Recognition of the sulfurtransferase TusA by an antibody Fv

A surface that mixes hydrocarbon with charge poses two demands: its nonpolar groups need shielding from water, while any polar groups buried with them need new partners. The site on the actinomycete sulfurtransferase TusA was of this kind, with a loop and neighbouring helices presenting nonpolar side chains among arginines and carboxylates.

Target sequence: MTGPDEVTRPAAPTAPAEVLDCRGQRCPLPVIGLARRLPELPVGAVLRVLADDPAAAVDIPAWCRMRGQEFVAAHSEGPGYEVRRTH

Starting Fv: VH: EVQLVESGGGLVQPGGSLRLSCAASGFTFSDYQMNWVRQAPGKGLEWVGEISKSKYGSTTHYAESVKGRFTISRDDSKNSLYLQMNSLKTEDTAVYYCARYLFDMSPWTITVLGFDPWGQGTTVTVSS VL: DIVMTQTPLSLSVTPGQPASISCKSSQSLTDEYVDGMLNWVLQKPGQSPQRLIYEVSNRASGVPDRFSGSGSGTDFTLKISRVEAEDVGVYYCMQYLSDYTFGQGTKLEIK

Predicted structure:
């Protein structure tokens, strides 16, 4: 860990603490699952949400912004979205 | 008053086509996913299909019984939902309802409230 | 497809008496991370369907508190504590975990 004058770099992807599989579910079900599961994980944990509904690409980042959680990545290998619990 | 009004039903022969319309009023139509549900005479409710909001690409999904024959579309500028029915069969005879998919965003949760409102329905009869 | 099975299919009740309708799904409506994707819908005689209960147990706006829903997993129940004449109609459960599937309906009549 570097000192207080270190330029903050984007966090490298962290292996998810858990995978939430919402494939086959349509809006708003993946976001409902995300909203229910993320608070059960420790602060700082990453939840990977699998969703194949095109609405998820719009709704998951919007939910993160609305709830003050971190949208980490849309995973390049399939229908994954990574969200970090920040509080 | 939030309202949906279906139209375009009628008598059609097997193999024929028919286009249903659903006019929406009293709410911002473009903000909602819409559905078609049907009810054959003396029978229960059967979901037909859905169309998402335009911001999600107006994607559609259909019950297996109508897939490939029915097409749902929407025109947000006219507050209207449509059902194009092709290759009609006698088992497609039903009252057809449009319904708004209602959900609520609270600060902490997302809750699906169900289909509300439903239209009054329009009758399709497929008979030789 | 998730099949929804209602019992009874018909129910005749003296006014003021309770009624109970069962709805059973062929698969759990508790996904690992999503639970309670079941609604109740009422269709009164000659009318369009209307929502009654959402997410198992929550009454829609304007629904009297004599209506209550309960259940989890595959087994769900709608109860009416004291049936009134205006409650006649056909009651449907509907799942929305995977597409939308209705039960066959339960016709409630007054005797």
């Amino acid at each position: 860990m570097t000192g207080p004058d270190e330029v903050t770099r984007p966090a490298a992807p962290t292996a998810p603490a858990e995978v939430l599989d919402c494939r086959g579910q349509r809006c708003p079900l993946p976001v409902i699952g995300l909203a229910r599961r993320l608070p059960e994980l420790p602060v700082g944990a990453v939840l990977r949400v699998l969703a194949d509904d095109p609405a998820a690409a719009v709704d998951i980042p919007a939910w993160c912004r609305m709830r003050g959680q971190e949208f980490v990545a849309a995973h390049s290998e399939g229908p994954g979205y990574e969200v970090r619990r920040t509080h | 008053e939030v309202q949906l009004v279906e139209s375009g039903g009628g008598l059609v022969q097997p193999g024929g086509s028919l286009r249903l319309s659903c006019a929406a009023s009293g709410f911002t139509f473009s903000d909602y996913q819409m559905n078609w549900v049907r009810q054959a005479p003396g029978k229960g409710l059967e979901w037909v299909g859905e169309i998402s909001k335009s911001k999600y690409g107006s994607t559609t999904h259909y019950a297996e019984s109508v897939k490939g024959r029915f097409t749902i579309s929407r025109d947000d500028s006219k507050n209207s939902l449509y059902l194009q029915m092709n290759s009609l069969k006698t088992e497609d005879t039903a009252v057809y309802y449009c319904a708004r998919y209602l959900f609520d965003m609270s600060p902490w949760t997302i809750t699906v409230l169900g289909f509300d409102p439903w239209g009054q329905g329009t009758t399709v009869t497929v008979s030789s | 497809d998730i099949v929804m099975t209602q019992t009874p299919l018909s129910l005749s009740v003296t006014p003021g008496q309770p009624a109970s309708i069962s709805c059973k799904s062929s698969q759990s409506l508790t996904d690992e991370y999503v639970d309670g994707m079941l609604n109740w819908v009422l269709q009164k005689p000659g009318q369009s369907p209307q929502r009654l209960i959402y997410e198992v147990s929550n009454r829609a706006s304007g629904v009297p508190d004599r209506f209550s829903g309960s259940g989890s997993g595959t087994d769900f129940t709608l109860k009416i504590s004291r049936v009134e004449a205006e409650d006649v109609g056909v009651y449907y459960c509907m799942q929305y975990l995977s597409d939308y599937t209705f039960g066959q309906g339960t016709k409630l009549e007054i005797k």

Binder residues are marked VH or VL, and all others belong to the target. Numbering runs sequentially along each chain, without an antibody scheme. Structures and effects on binding were all computed, not measured, with each outcome reflecting how a predicted interface was rated.

Trial 1. VL p.Asp35Arg probably left the binder holding the target about as tightly as the starting design, and was not kept. In CDR-L1, VL Asp35 had made a backbone hydrogen bond with target Arg36. The new arginine lay against Arg36 instead, and VL Asp31 lost its hydrogen bond to Gln25. Tolerance of a charge reversal suggested that this carboxylate contributed little in the starting design.

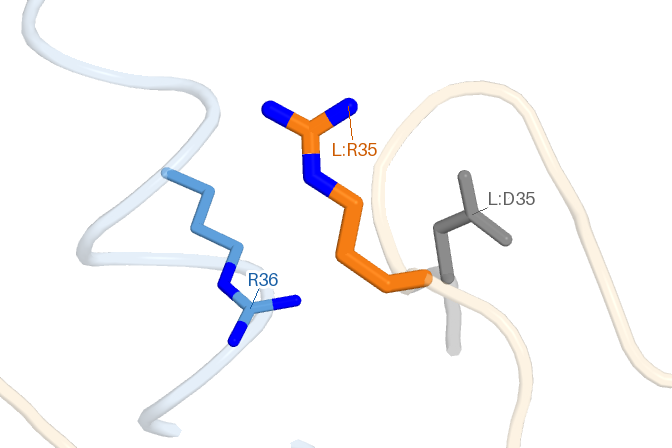
VL p.Asp35Arg, with the old side chain in gray, the new one in orange and target Arg36 in blue. Throughout, dashed lines are the polar contacts of just the one model drawn; the text follows the consensus of the predictions, so the two can differ.

Trial 2. VL p.Tyr100Asp likely made a looser binder than the starting design, and was dropped. Neither side chain at this CDR-L3 position kept a consistent contact with the target, so the contacts did not explain the loss.

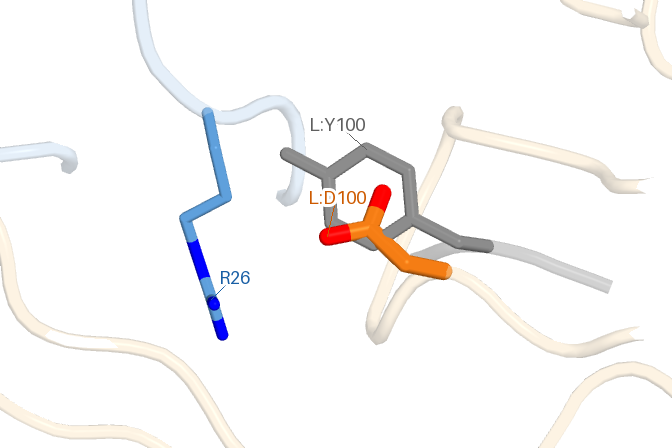
VL p.Tyr100Asp, shown with target Arg26.

Trial 3. Against the starting design, VL p.Asp99Pro was predicted to give a far poorer binder, and was discarded. VL Asp99 in CDR-L3 had formed a salt bridge with target Arg26, whereas the variant could not be placed reliably on the target. Proline offers arginine no polar side chain and also restricts the backbone, and either property could have been responsible.

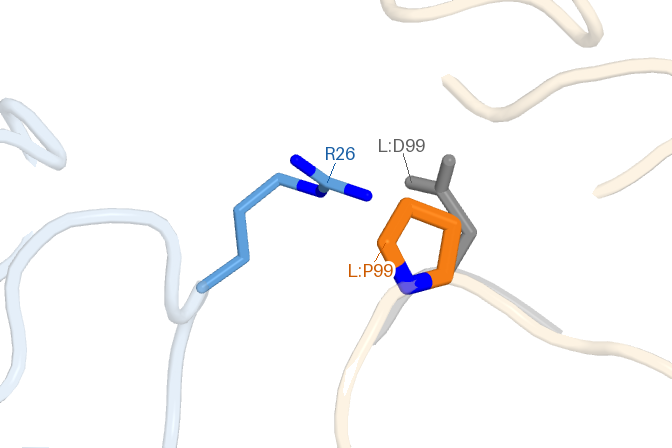
VL p.Asp99Pro, shown with target Arg26.

Trial 4. VL p.Tyr96Phe gave a binder likely on par with the starting design, which was retained. Both rings at this CDR-L3 position only grazed target Leu29, so the hydroxyl appeared dispensable. A salt bridge between VL Glu55 and Arg36 disappeared without evident cost.

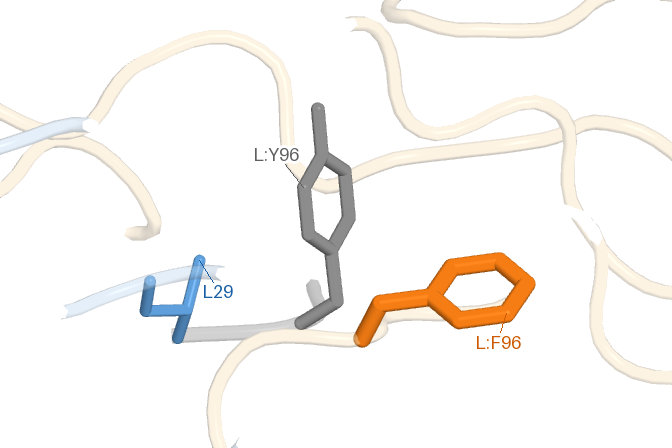
VL p.Tyr96Phe, shown with target Leu29.

Trial 5. With VH p.Gln33Asn, the binder likely ranked above the starting design, and became the best design so far. This CDR-H1 amide only brushed target Cys27 at either length. Elsewhere, VH Lys55 settled against Val58 and VH Tyr101 gained a hydrogen bond to the Cys27 backbone, while VL Asp31 lost its bond to Gln25. Removing a methylene may have helped indirectly, by letting nearby loops fit more closely.

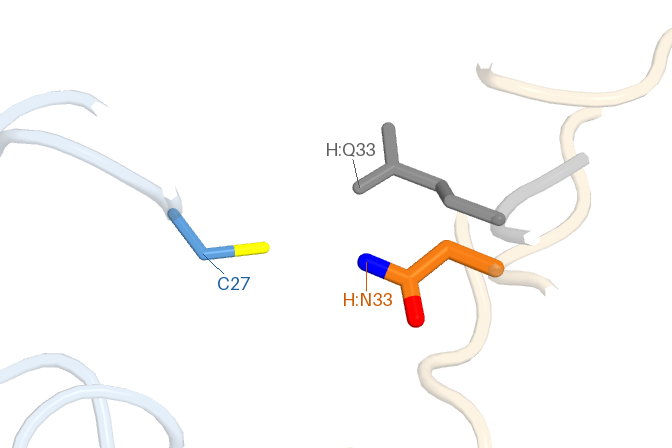
VH p.Gln33Asn, shown with target Cys27.

Trial 6. The VL p.Tyr96Leu variant seemed, as modelled, to bind more strongly than the best design so far, and was carried forward. VL Tyr96 had by now rested against target Leu29. The leucine made no lasting target contact, and VL Val34 met Leu29 instead. The smaller side chain perhaps made room for CDR-L1. The contacts explained the gain only partly, since VH Tyr101 lost its bond to Cys27, VH Pro107 its packing with Met66 and VL Glu55 its salt bridge with Arg36.

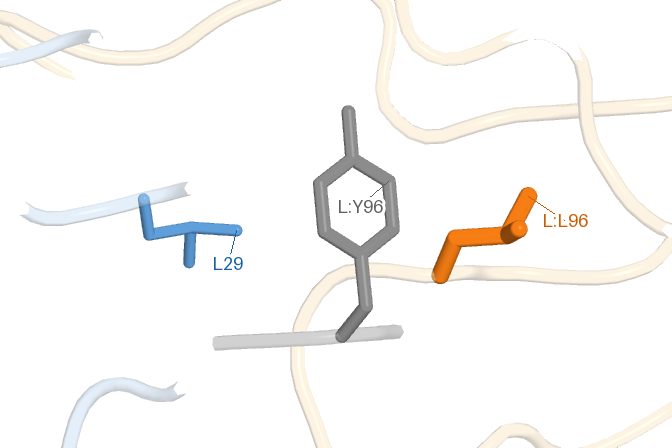
VL p.Tyr96Leu, shown with target Leu29.

Trial 7. VH p.Met105Val probably left the Fv binding far less tightly than the best design so far, and was rejected. From CDR-H3, methionine had reached both Trp63 and Met66 on a target helix, but valine reached only Met66. VH His61 also lost its hydrogen bond to Arg26, although VL Asp31 regained one to Gln25. This nonpolar patch apparently needed a longer, more flexible side chain than valine.

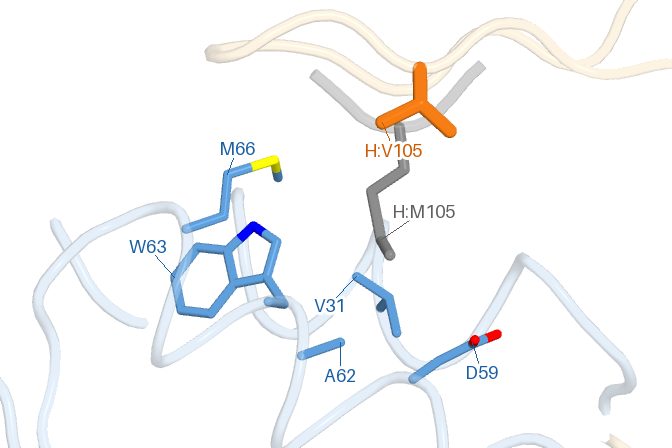
VH p.Met105Val, shown with target Val31, Asp59, Ala62, Trp63 and Met66.

Trial 8. VH p.Val112Ala likely made a much looser binder than the best design so far, so valine stayed. This CDR-H3 residue had pressed against target Pro28, which alanine scarcely reached, and VH Ile110 lost its contact with the same ring. Removing two methyl groups plausibly loosened the nonpolar cluster around the proline.

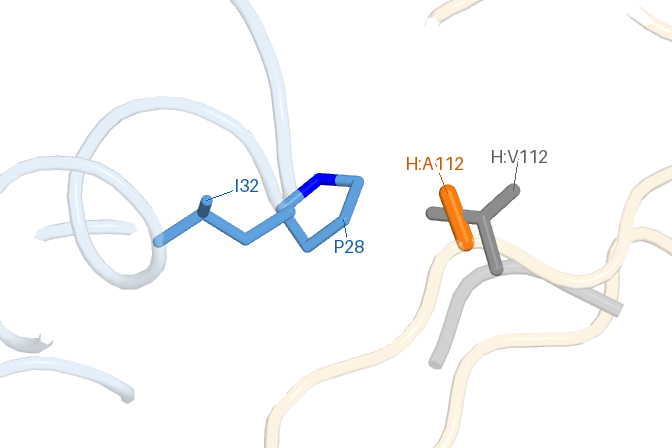
VH p.Val112Ala, shown with target Pro28 and Ile32.

Trial 9. Against the best design so far, VH p.Phe103Leu was predicted to give a poorer binder, and was set aside. The CDR-H3 phenylalanine had covered target Cys27 and Pro28, while leucine kept only Pro28. VH Tyr101 also parted from Pro28, though VL Leu97 gained contact with Leu29. A broad, flat ring seemed to suit this target loop better than a branched chain.

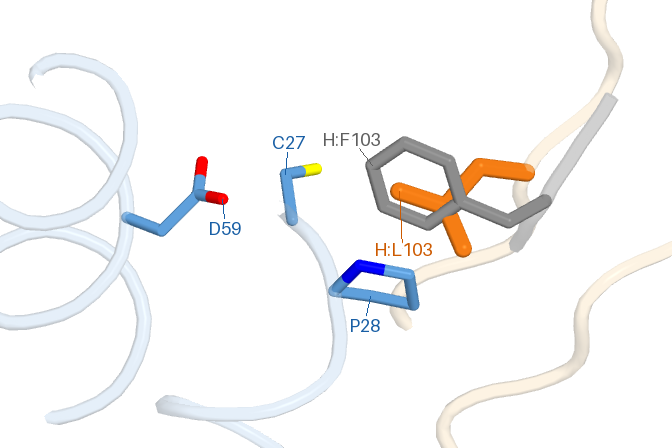
VH p.Phe103Leu, shown with target Cys27, Pro28 and Asp59.

Trial 10. VH p.Phe103Leu + VL p.Val34Thr gave a binder likely far poorer than the best design so far, and neither was kept. Leucine again missed target Cys27, while threonine in CDR-L1 gave up valine's contact with Leu29 and merely skimmed Arg36. Also lost were the packing of VH Tyr101 with Pro28, that of VH Met105 with Met66, and a salt bridge from VL Asp35 to Arg36. Because leucine alone had cost less, the extra loss pointed to threonine, whose hydroxyl would be a poor partner for Leu29.

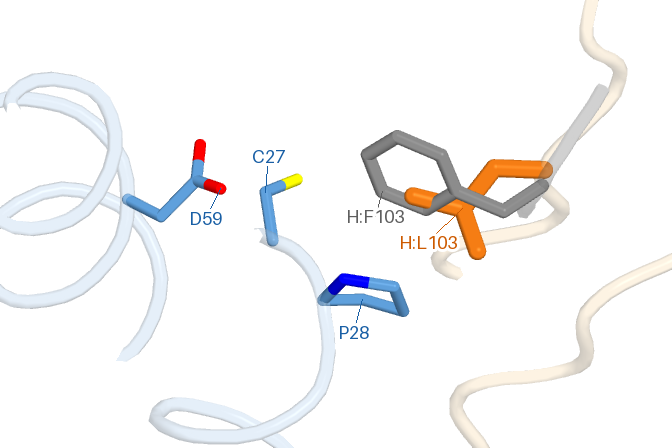
VH p.Phe103Leu in the double variant, shown with target Cys27, Pro28 and Asp59.

Trial 11. With VH p.Tyr56Phe, the binder likely ranked far below the best design so far, so tyrosine was retained. In CDR-H2, it had lain against target Cys27, Ala55, Val58 and Asp59, and hydrogen-bonded to Asp59. The variant yielded no trustworthy bound arrangement. As only the hydroxyl had been removed, its bond to Asp59 was plausibly an anchor.

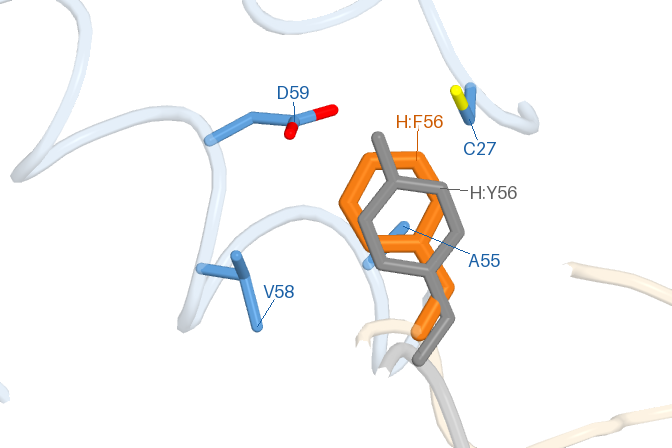
VH p.Tyr56Phe laid onto the earlier design's pose, with target Cys27, Ala55, Val58 and Asp59.

Trial 12. The VL p.Tyr33Glu variant seemed, in the prediction, to bind about as strongly as the best design so far, and was not adopted. The CDR-L1 tyrosine had leaned on target Leu20 and Arg37, whereas glutamate met Leu20 and Gly33. VH Pro107 regained Met66 and VL Glu32 made a backbone hydrogen bond with Arg36, possibly offsetting the missing ring.

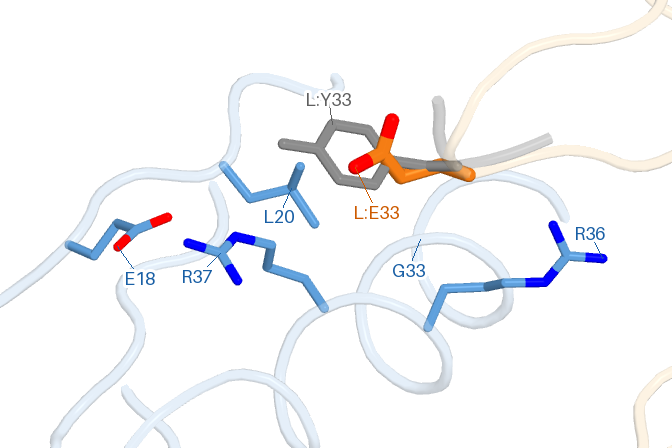
VL p.Tyr33Glu, shown with target Glu18, Leu20, Gly33, Arg36 and Arg37.

Trial 13. VL p.Tyr33His probably left binding about as tight as in the best design so far, which stood unchanged. Histidine preserved the contact with target Leu20 but not that with Arg37. Together with the glutamate result, this suggested that packing against Arg37 was optional.

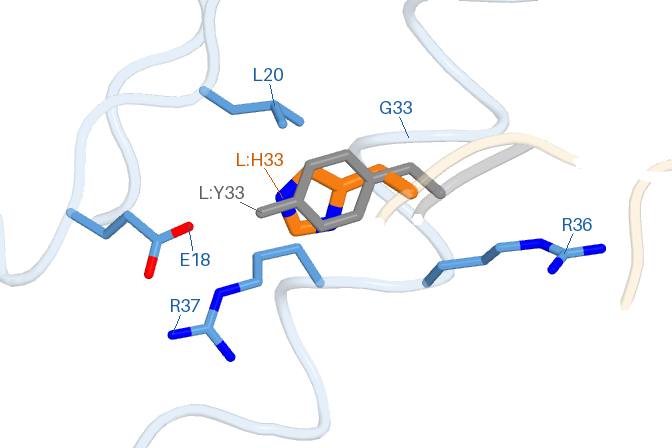
VL p.Tyr33His, shown with target Glu18, Leu20, Gly33, Arg36 and Arg37.

Trial 14. VL p.Val34Ile + VL p.Asp99Asn likely made a tighter binder than the best design so far, and both were kept. Isoleucine held valine's contact with target Leu29 and extended to Ile32, while asparagine replaced the salt bridge to Arg26 with a hydrogen bond. Wider nonpolar coverage may have helped, as may the lower cost of burying a neutral amide. Neither substitution was tried alone, so the credit could not be assigned.

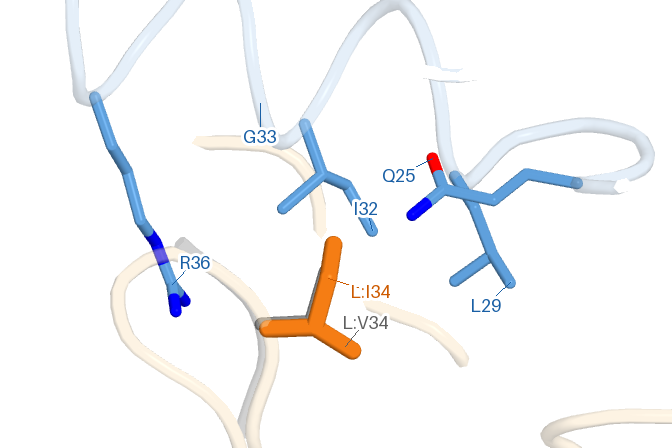
VL p.Val34Ile, shown with target Gln25, Leu29, Ile32, Gly33 and Arg36.

Trial 15. Against the best design so far, VL p.Glu32Lys was predicted to leave binding essentially unchanged, and was not taken up. The CDR-L1 glutamate had no persistent target partner, and lysine made only glancing contact with Glu40. The position was presumably too peripheral for its charge to matter.

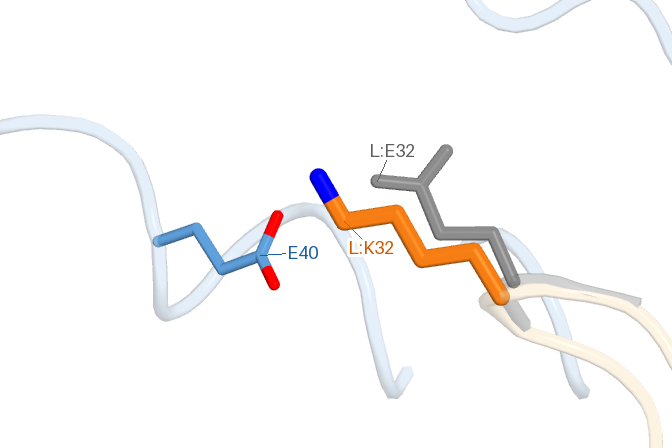
VL p.Glu32Lys, shown with target Glu40.

The best design overall came from trial 14 and carried VH p.Gln33Asn + VL p.Val34Ile + VL p.Tyr96Leu + VL p.Asp99Asn. It was predicted to be a far better binder than the starting design, with moderate confidence in its modelled interface.

Final Fv: VH: EVQLVESGGGLVQPGGSLRLSCAASGFTFSDYNMNWVRQAPGKGLEWVGEISKSKYGSTTHYAESVKGRFTISRDDSKNSLYLQMNSLKTEDTAVYYCARYLFDMSPWTITVLGFDPWGQGTTVTVSS VL: DIVMTQTPLSLSVTPGQPASISCKSSQSLTDEYIDGMLNWVLQKPGQSPQRLIYEVSNRASGVPDRFSGSGSGTDFTLKISRVEAEDVGVYYCMQLLSNYTFGQGTKLEIK

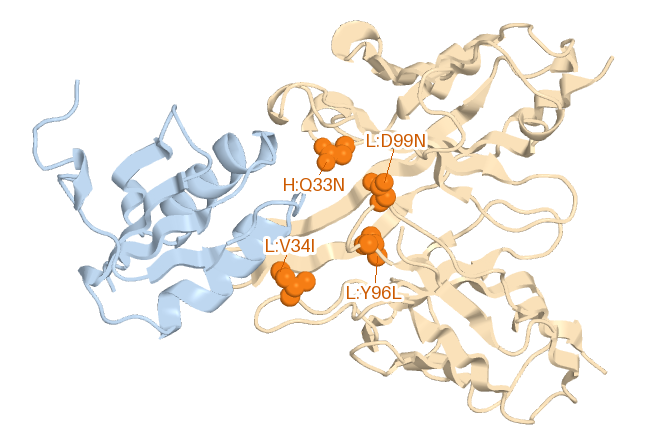
The final complex, with the target in pale blue, the binder in pale orange and side chains that differ from the start as orange spheres.

For this target, the predictions favored close nonpolar cover over Cys27, Pro28 and the adjoining helices: an aromatic ring at VH 103, methionine's reach at VH 105 and valine's bulk at VH 112. They also favored specific polar partners, namely a tyrosine hydroxyl at VH 56 for Asp59 and a hydrogen-bond acceptor at VL 99 for Arg26, which VH Glu50 and VH His61 also engaged. Isoleucine at VL 34, facing Leu29 and Ile32, was favored in combination with asparagine at VL 99. Smaller side chains, asparagine at VH 33 and leucine at VL 96, were preferred despite little direct contact, while VL 32, 33 and 35 tolerated the changes tried. The predictions argued against shrinking the CDR-H3 contact residues, removing the VH Tyr56 hydroxyl, and placing proline at VL 99, aspartate at VL 100 or, less certainly, threonine at VL 34.